# Shaping a nanobody against a DUF6916 family protein

The target was a DUF6916 family protein from Sphingomonadales, possibly a single domain of it. The binder was a 112-residue nanobody, numbered sequentially along its chain. All structures and outcomes here came from computational prediction and may not reflect real binding.

Target sequence: MSNTECIGWSDFAGREGRAYTLQAGGDLHEVTLEHAKHLGGAIRAGGSFRLAFRGPCEPVLPQAVYRLQGEDFDGEIFLVPISRDDTGTLYEAIFN

Starting nanobody: EVQLVESGGGLVQAGGSLRLSCVASGINIEDHIMAWYRQPPGNERDWVATIHRDSPLYADSVKGRFTVSRDNAKNTLYLQMNSLEPEDTATYYCWDYENDIWGQGTLVTVSS

The predicted pose of the binder on its target:
């Protein structure tokens, strides 16, 4: 499942360290944007990019679309849990 | 140069098993987040499994059937696939999160 084309690099560029809320069903989970990497290319307006968000160690949210909300953002993104350790669970979103 | 090379794909009947390998060169994968993705014919690339150190994570669709592991001495990531279903037919890719490097893929075809 790919993320929507109306979300662009400018929505996340320079925003590492910001807190966001993921809405998973009736529950809210706080995550922090840990990495934002611009990949470039011409297919997506502003280029492709990938994000990594760190959330709590548990629960590990399954791969799915979640509503992500922050001060400057409110949209749906597809997240994959890619790592879990004593500092939390890391989720990736890729926007091709 | 950093490279990931997948192998072990092939044609297998439903209910069968395969073991995929991903050999890394130019990097040491021991502490990296390493993952398997797959791309079914005509579809987008889907996450299958990730391993970081000794902590694996699995997509719901493969949980209980697939096992990701690594052999640090061989610098190799593995995917053991059991109880294969036709829906598992895809090109399987190895991925290194740290370097954002993909292998070229290995095709798995599961016949009914």
């Amino acid at each position: 499942m790919s993320n929507t084309e109306c979300i662009g690099w400018s929505d996340f560029a320079g925003r590492e360290g910001r807190a966001y809320t993921l809405q998973a069903g009736g529950d809210l989970h706080e995550v922090t944007l840990e990495h934002a990497k611009h990949l470039g290319g011409a297919i997506r307006a502003g280029g492709s990019f990938r994000l990594a968000f760190r959330g709590p160690c548990e629960p590990v949210l399954p791969q799915a679309v979640y509503r992500l909300q922050g001060e400057d953002f409110d949209g749906e993104i597809f997240l994959v849990p890619i790592s879990r350790d004593d500092t939390g669970t890391l989720y990736e979103a890729i926007f091709n | 140069e950093v490279q990931l090379v997948e192998s072990g794909g092939g044609l297998v009947q439903a209910g069968g098993s395969l073991r995929l390998s991903c050999v890394a060169s130019g990097i040491n994968i021991e502490d990296h987040i390493m993952a398997w993705y797959r791309q079914p014919p005509g579809n987008e690339r889907d996450w299958v499994a990730t391993i970081h150190r000794d902590s694996p994570l699995y997509a719901d669709s493969v949980k209980g059937r697939f096992t990701v592991s690594r052999d640090n001495a061989k610098n190799t990531l593995y995917l053991q696939m059991n109880s294969l279903e036709p829906e598992d037919t895809a090109t399987y890719y190895c991925w290194d999160y740290e370097n954002d490097i993909w292998g070229q893929g290995t095709l798995v075809t599961v016949s009914s």

The site lay mostly on β-strands, where the target's nonpolar Val80, Pro81, Ile82 and Leu90 neighboured its polar Arg50, Ser83 and Glu92. The nanobody covered this surface with its three CDR loops and framework Trp47. Each step was made on the working design, the best so far, and compared with it.

## 1. P56V and D100E

P56V with D100E — predicted call: worse. The binder's Pro56 had no steady target contact, while Asp100 in CDR3 formed a salt bridge with the target's Arg50. Glutamate kept the charge on a longer arm, and valine removed proline's backbone constraint. The variant could not be placed confidently, and neither change could be singled out.

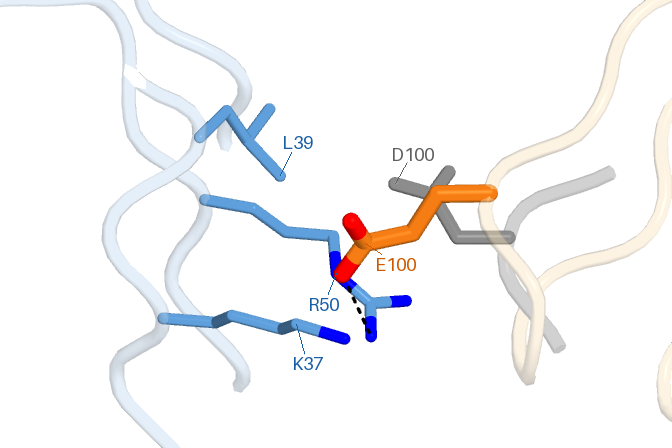
D100E near the target's Lys37, Leu39 and Arg50, with the old side chain gray, the new one orange and target residues blue. The close-ups each come from a single predicted structure, whose polar contacts are dashed; a bond that most other predictions lack is treated as absent in the text.

## 2. Y97Q

The model suggested that Y97Q severely impaired binding, leaving no reliable pose. Tyr97 in CDR3 had lain against the target's Arg50, Ile82 and Leu90, with a backbone hydrogen bond to Arg50. Glutamine probably could not replace the ring's broad packing surface.

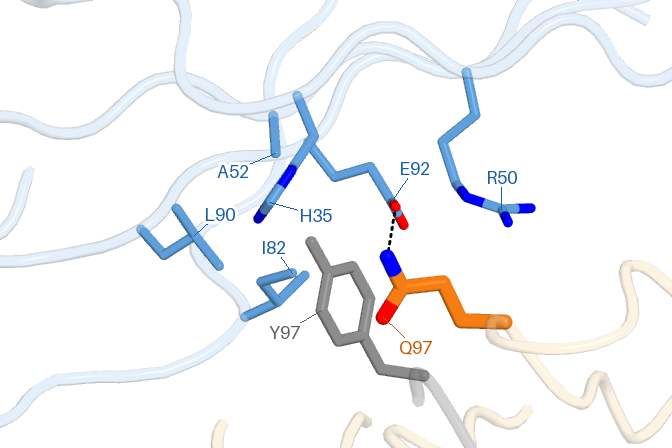
Y97Q among the target's Arg50, Ile82, Leu90 and Glu92.

## 3. D100Q

Following D100Q, the binder was predicted to bind much more weakly, and its position became uncertain. Neutral glutamine could not keep the salt bridge to the target's Arg50. Like glutamate, it was also longer than aspartate, so poor fit may have mattered.

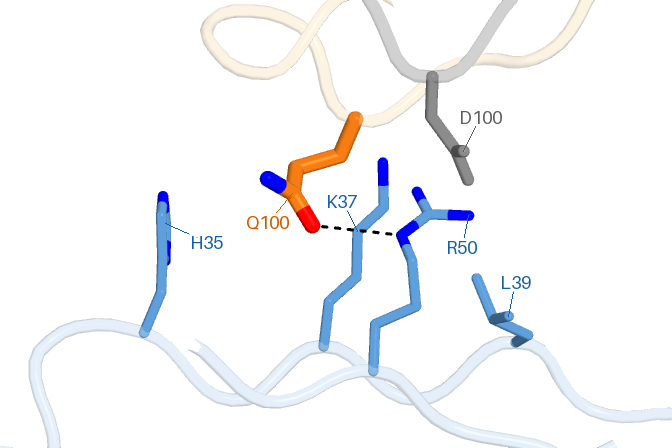
D100Q beside the target's Lys37, Leu39 and Arg50.

## 4. T50S and H52D

Compared with the working design, the binder carrying T50S and H52D in CDR2 showed a computed gain in affinity. Ser50 still touched the target's Ile82, and Asp52 kept histidine's packing and hydrogen bond with Ser83, although it brought a like charge near the target's Asp85. These contacts did not explain the gain. Both changes were carried forward.

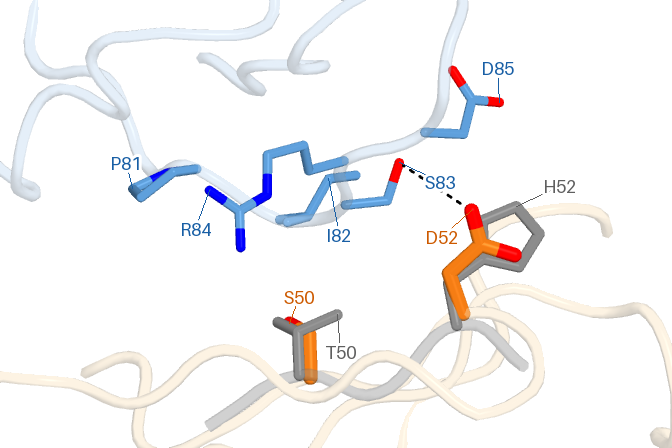
T50S and H52D along the target's Ile82, Ser83 and Asp85.

## 5. S50T and D52K

The variant with S50T and D52K looked like a far worse binder in the prediction. Threonine restored a methyl group beside the target's Ile82, and lysine replaced the Ser83 hydrogen-bond partner with a long, positive chain. Lysine might have complemented the target's Asp85, but it also approached Arg84. No dependable pose emerged, and the two effects could not be separated.

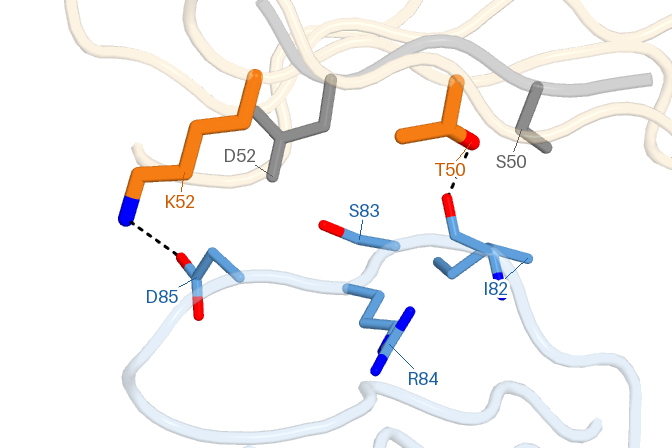
S50T and D52K near the target's Ile82, Ser83, Arg84 and Asp85.

## 6. S50Y

S50Y — predicted call: far worse. The binder's small Ser50 had sat directly against the target's Ile82. With tyrosine there, the complex could not be modelled confidently, suggesting too little room for a ring.

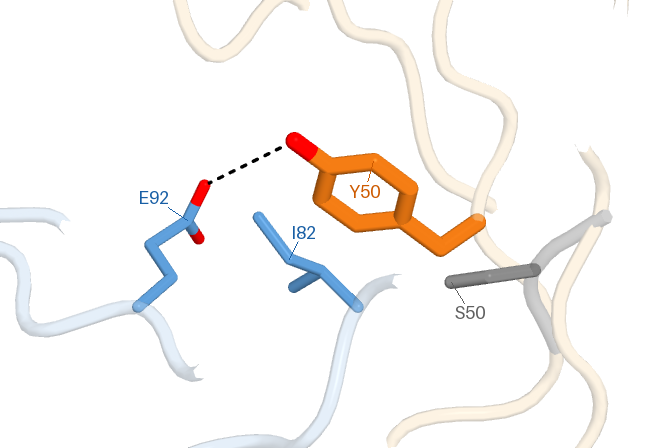
S50Y beside the target's Ile82 and Glu92.

## 7. I33S

As modelled, I33S appeared to weaken binding sharply. Ile33 in CDR1 had rested on the target's Ile82 and Ser83. Small, polar serine probably left that surface uncovered, and no convincing pose remained.

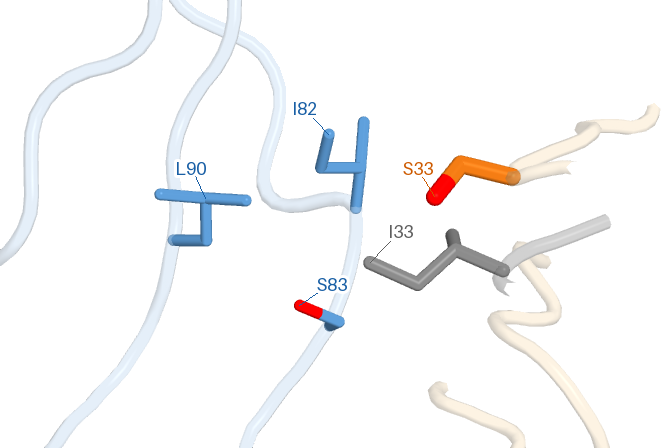
I33S facing the target's Ile82, Ser83 and Leu90.

## 8. S55T

Following S55T, the binder was expected to bind about as strongly as before. Either residue at this CDR2 position only grazed the target's Arg84. The binder's Leu57 gained contact with Arg84, while Asp52 lost its hydrogen bond to Ser83. Ser55 was kept.

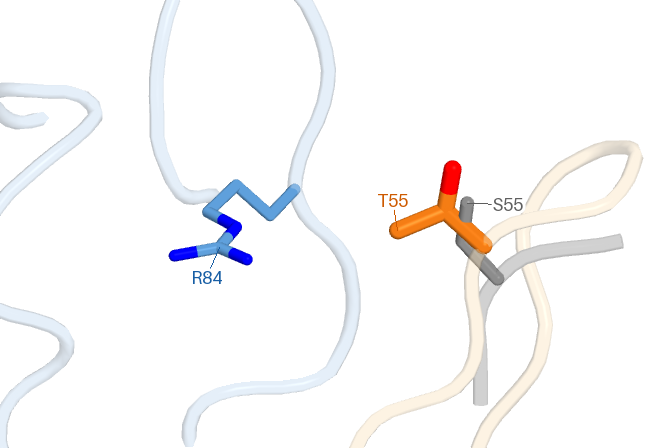
S55T beside the target's Arg84.

## 9. S50L

Relative to the working design, the S50L binder showed a large loss of predicted affinity and no trustworthy pose. Leucine would seem a natural partner for the target's Ile82, but serine already reached it. As with tyrosine, size probably outweighed chemistry.

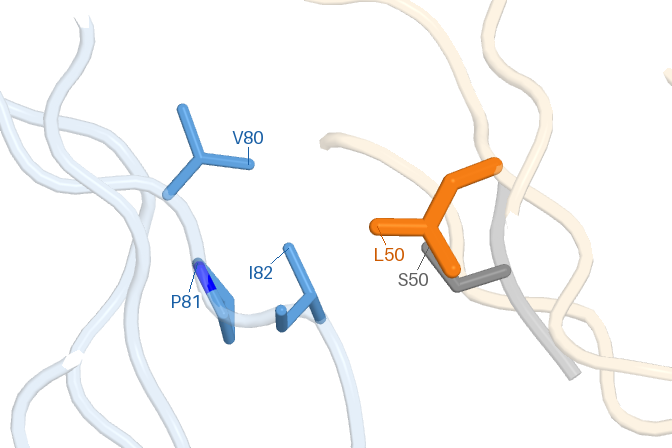
S50L near the target's Val80, Pro81 and Ile82.

## 10. I33Y and A59H

The variant combining I33Y and A59H looked like a much poorer binder in the model. One ring replaced the isoleucine lying on the target's Ile82 and Ser83, and another replaced a CDR2 alanine that just brushed Gln63. The binder could not be positioned reliably, and this step alone could not assign the loss.

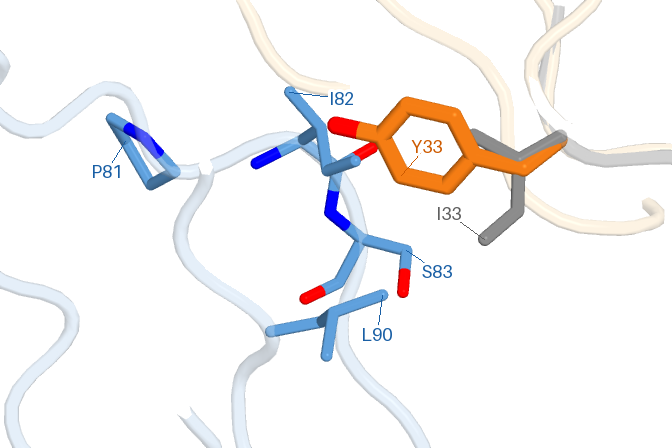
I33Y, laid onto the earlier design's pose, near the target's Ile82, Ser83 and Leu90.

## 11. S50R and A59L

S50R with A59L — predicted call: far worse. Arginine put a long, charged chain where serine had met the target's Ile82, and leucine added bulk near Gln63. The lack of a credible pose fitted crowding at position 50, though leucine may have contributed.

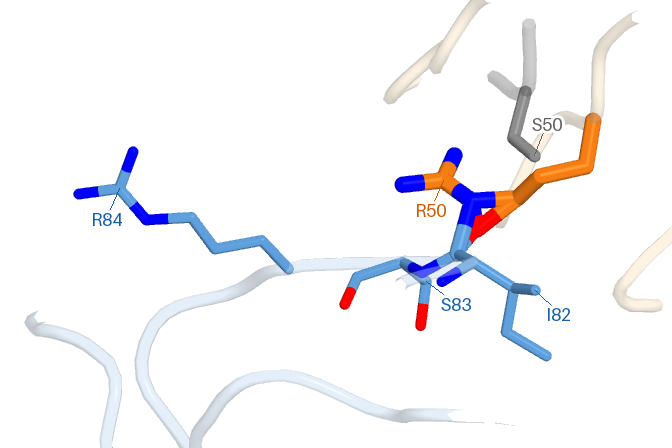
S50R near the target's Ile82, Ser83 and Arg84.

## 12. I33Y

Modelled alone, I33Y appeared to impair binding greatly, again without a reliable pose. It was therefore sufficient for a loss like that in step 10. The space over the target's Ile82 and Ser83 seemed to suit compact isoleucine better than a large ring.

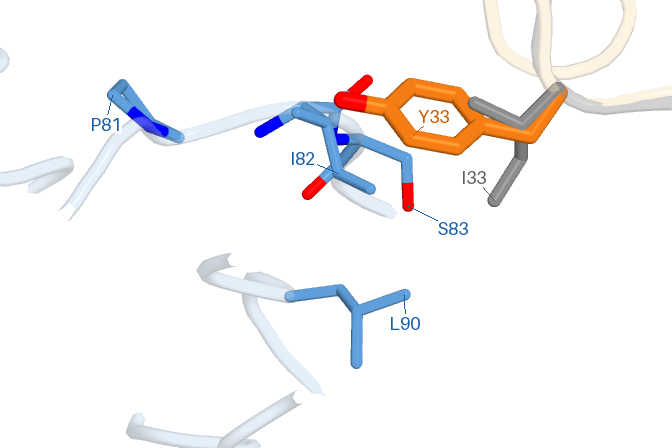
I33Y, superimposed on the earlier design's pose, by the target's Pro81, Ile82, Ser83 and Leu90.

## 13. L57R

Following L57R, predicted binding was much weaker, and the pose was unresolved. Leu57 in CDR2 had covered the target's Pro81, Ile82 and Ser83. Arginine probably fitted this largely nonpolar patch poorly and brought a like charge toward Arg84.

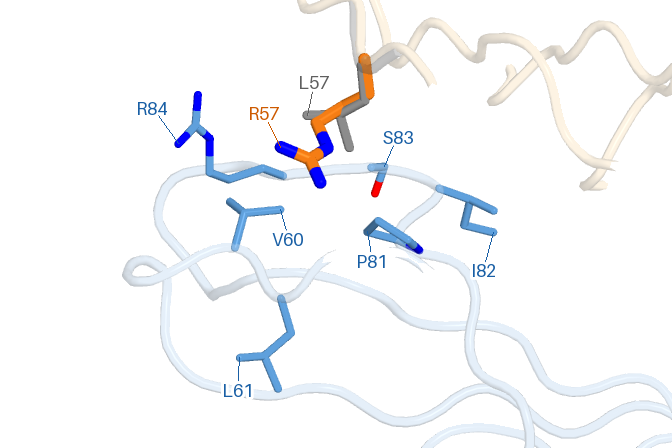
L57R, laid onto the earlier design's pose, near the target's Pro81, Ile82, Ser83 and Arg84.

## 14. I29L

Against the working design, the I29L binder showed essentially no change in computed affinity. Neither residue at this CDR1 position touched the target steadily. The binder's Asp100 lost its salt bridge with Arg50, suggesting that this bond was dispensable. Ile29 was kept.

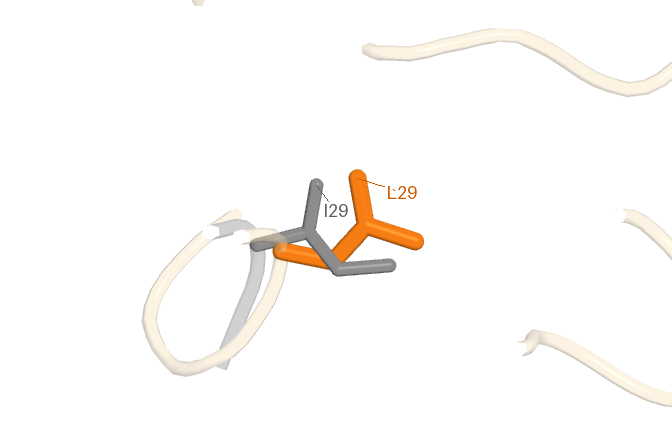
I29L, with no target residue close enough to be drawn.

## 15. N28K and S50T

The variant with N28K and S50T looked like a worse binder in the prediction. Position 28 in CDR1 made no steady contact either way, and Thr50 still touched the target's Ile82. The binder's Ile33 lost contact with Ile82, while Glu44 gained a hydrogen bond to the target's Met1 backbone. The extra methyl may have disturbed packing, but an effect of lysine could not be excluded.

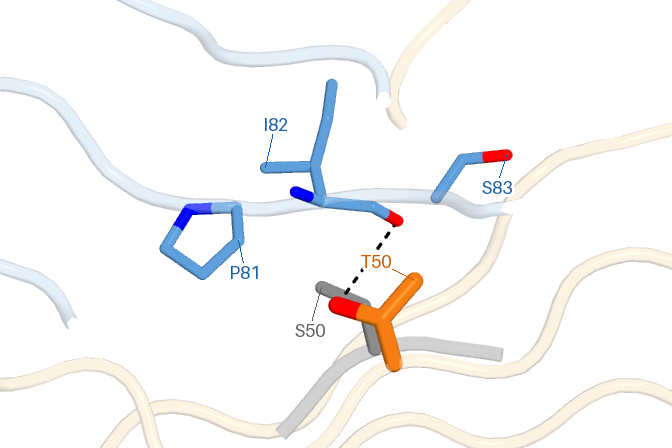
S50T beside the target's Pro81, Ile82 and Ser83.

## 16. I33M

I33M — predicted call: worse. Methionine retained contact with the target's Ile82 and Ser83 and also reached Leu90. Its nonpolar chain was tolerated better than serine or tyrosine, but its flexibility may have cost more than the added reach supplied.

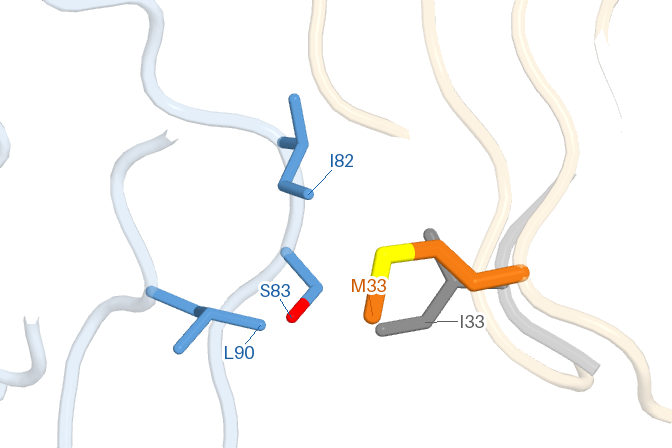
I33M against the target's Ile82, Ser83 and Leu90.

## 17. L57Y

In the model, L57Y appeared to damage binding severely, leaving the placement uncertain. Tyrosine, like arginine, was larger and more polar than leucine, and probably could not reproduce its fit on the target's Pro81, Ile82 and Ser83.

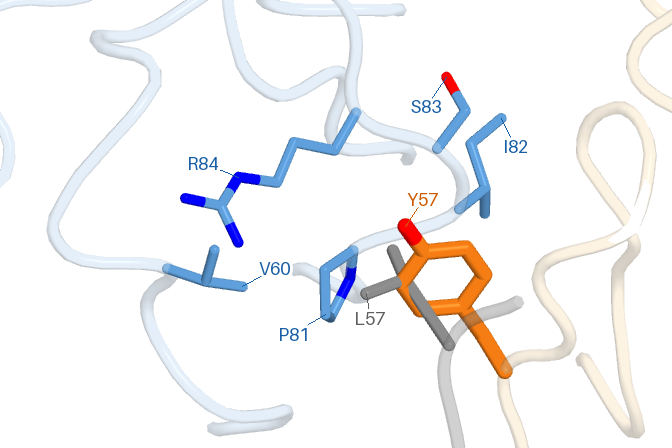
L57Y near the target's Pro81, Ile82, Ser83 and Arg84.

## 18. D52Y

Following D52Y, the binder was predicted to bind more strongly. Tyrosine gave up the hydrogen bond to the target's Ser83 but packed against both Ser83 and Asp85, and the binder's Leu57 reached the target's Val60. Relief of charge repulsion and broader packing plausibly explained the gain. Tyr52 joined the working design.

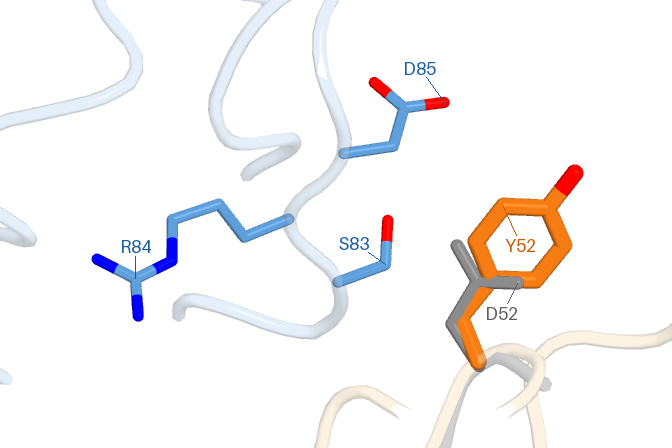
D52Y beside the target's Ser83, Arg84 and Asp85.

## 19. D100P

Compared with the working design, the D100P binder showed a gain in predicted affinity. Asp100 had by then only packed against the target's Arg50, and proline instead met Leu39. The binder's Tyr37 and Trp95 gained hydrogen bonds to the target's Glu92. Trp95 also moved from Ile82 to Ile94, and Leu57 left Val60. Proline may have stiffened CDR3 in a favorable shape, and it was kept.

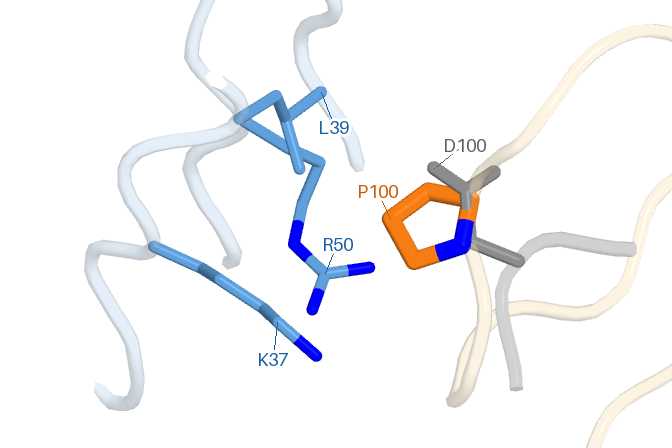
D100P near the target's Lys37, Leu39 and Arg50.

## What the target wanted from a binder

The best design carried T50S, H52Y and D100P relative to the start. It was predicted to bind far better, with a confidently modelled interface.

Final nanobody: EVQLVESGGGLVQAGGSLRLSCVASGINIEDHIMAWYRQPPGNERDWVASIYRDSPLYADSVKGRFTVSRDNAKNTLYLQMNSLEPEDTATYYCWDYENPIWGQGTLVTVSS

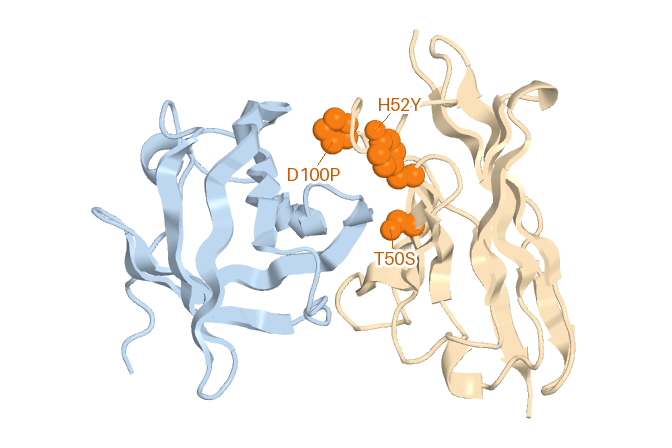
The whole final complex, with the target pale blue, the binder pale orange and side chains that differ from the start as orange spheres.

The predictions favored a close fit along the target's Pro81, Ile82 and Ser83: branched, nonpolar Ile33 and Leu57, a small Ser50 that hydrogen-bonded to the Ile82 backbone, and neutral, aromatic Tyr52. In CDR3 they favored the ring of Tyr97, which finally covered the target's Arg50, Ala52, Leu90 and Glu92 and hydrogen-bonded to His35, along with compact Pro100 against Leu39. The binder's Trp47 lay on the target's Gln63, Val80 and Pro81, and Tyr37 and Trp95 engaged Glu92, although these three positions were never varied.

The predictions argued against bulk at binder position 50, small polar, flexible or aromatic replacements for Ile33, larger and more polar residues at 57, and loss of the ring at 97. They also preferred tyrosine to an acid near the target's Asp85, and proline to aspartate or glutamine at position 100.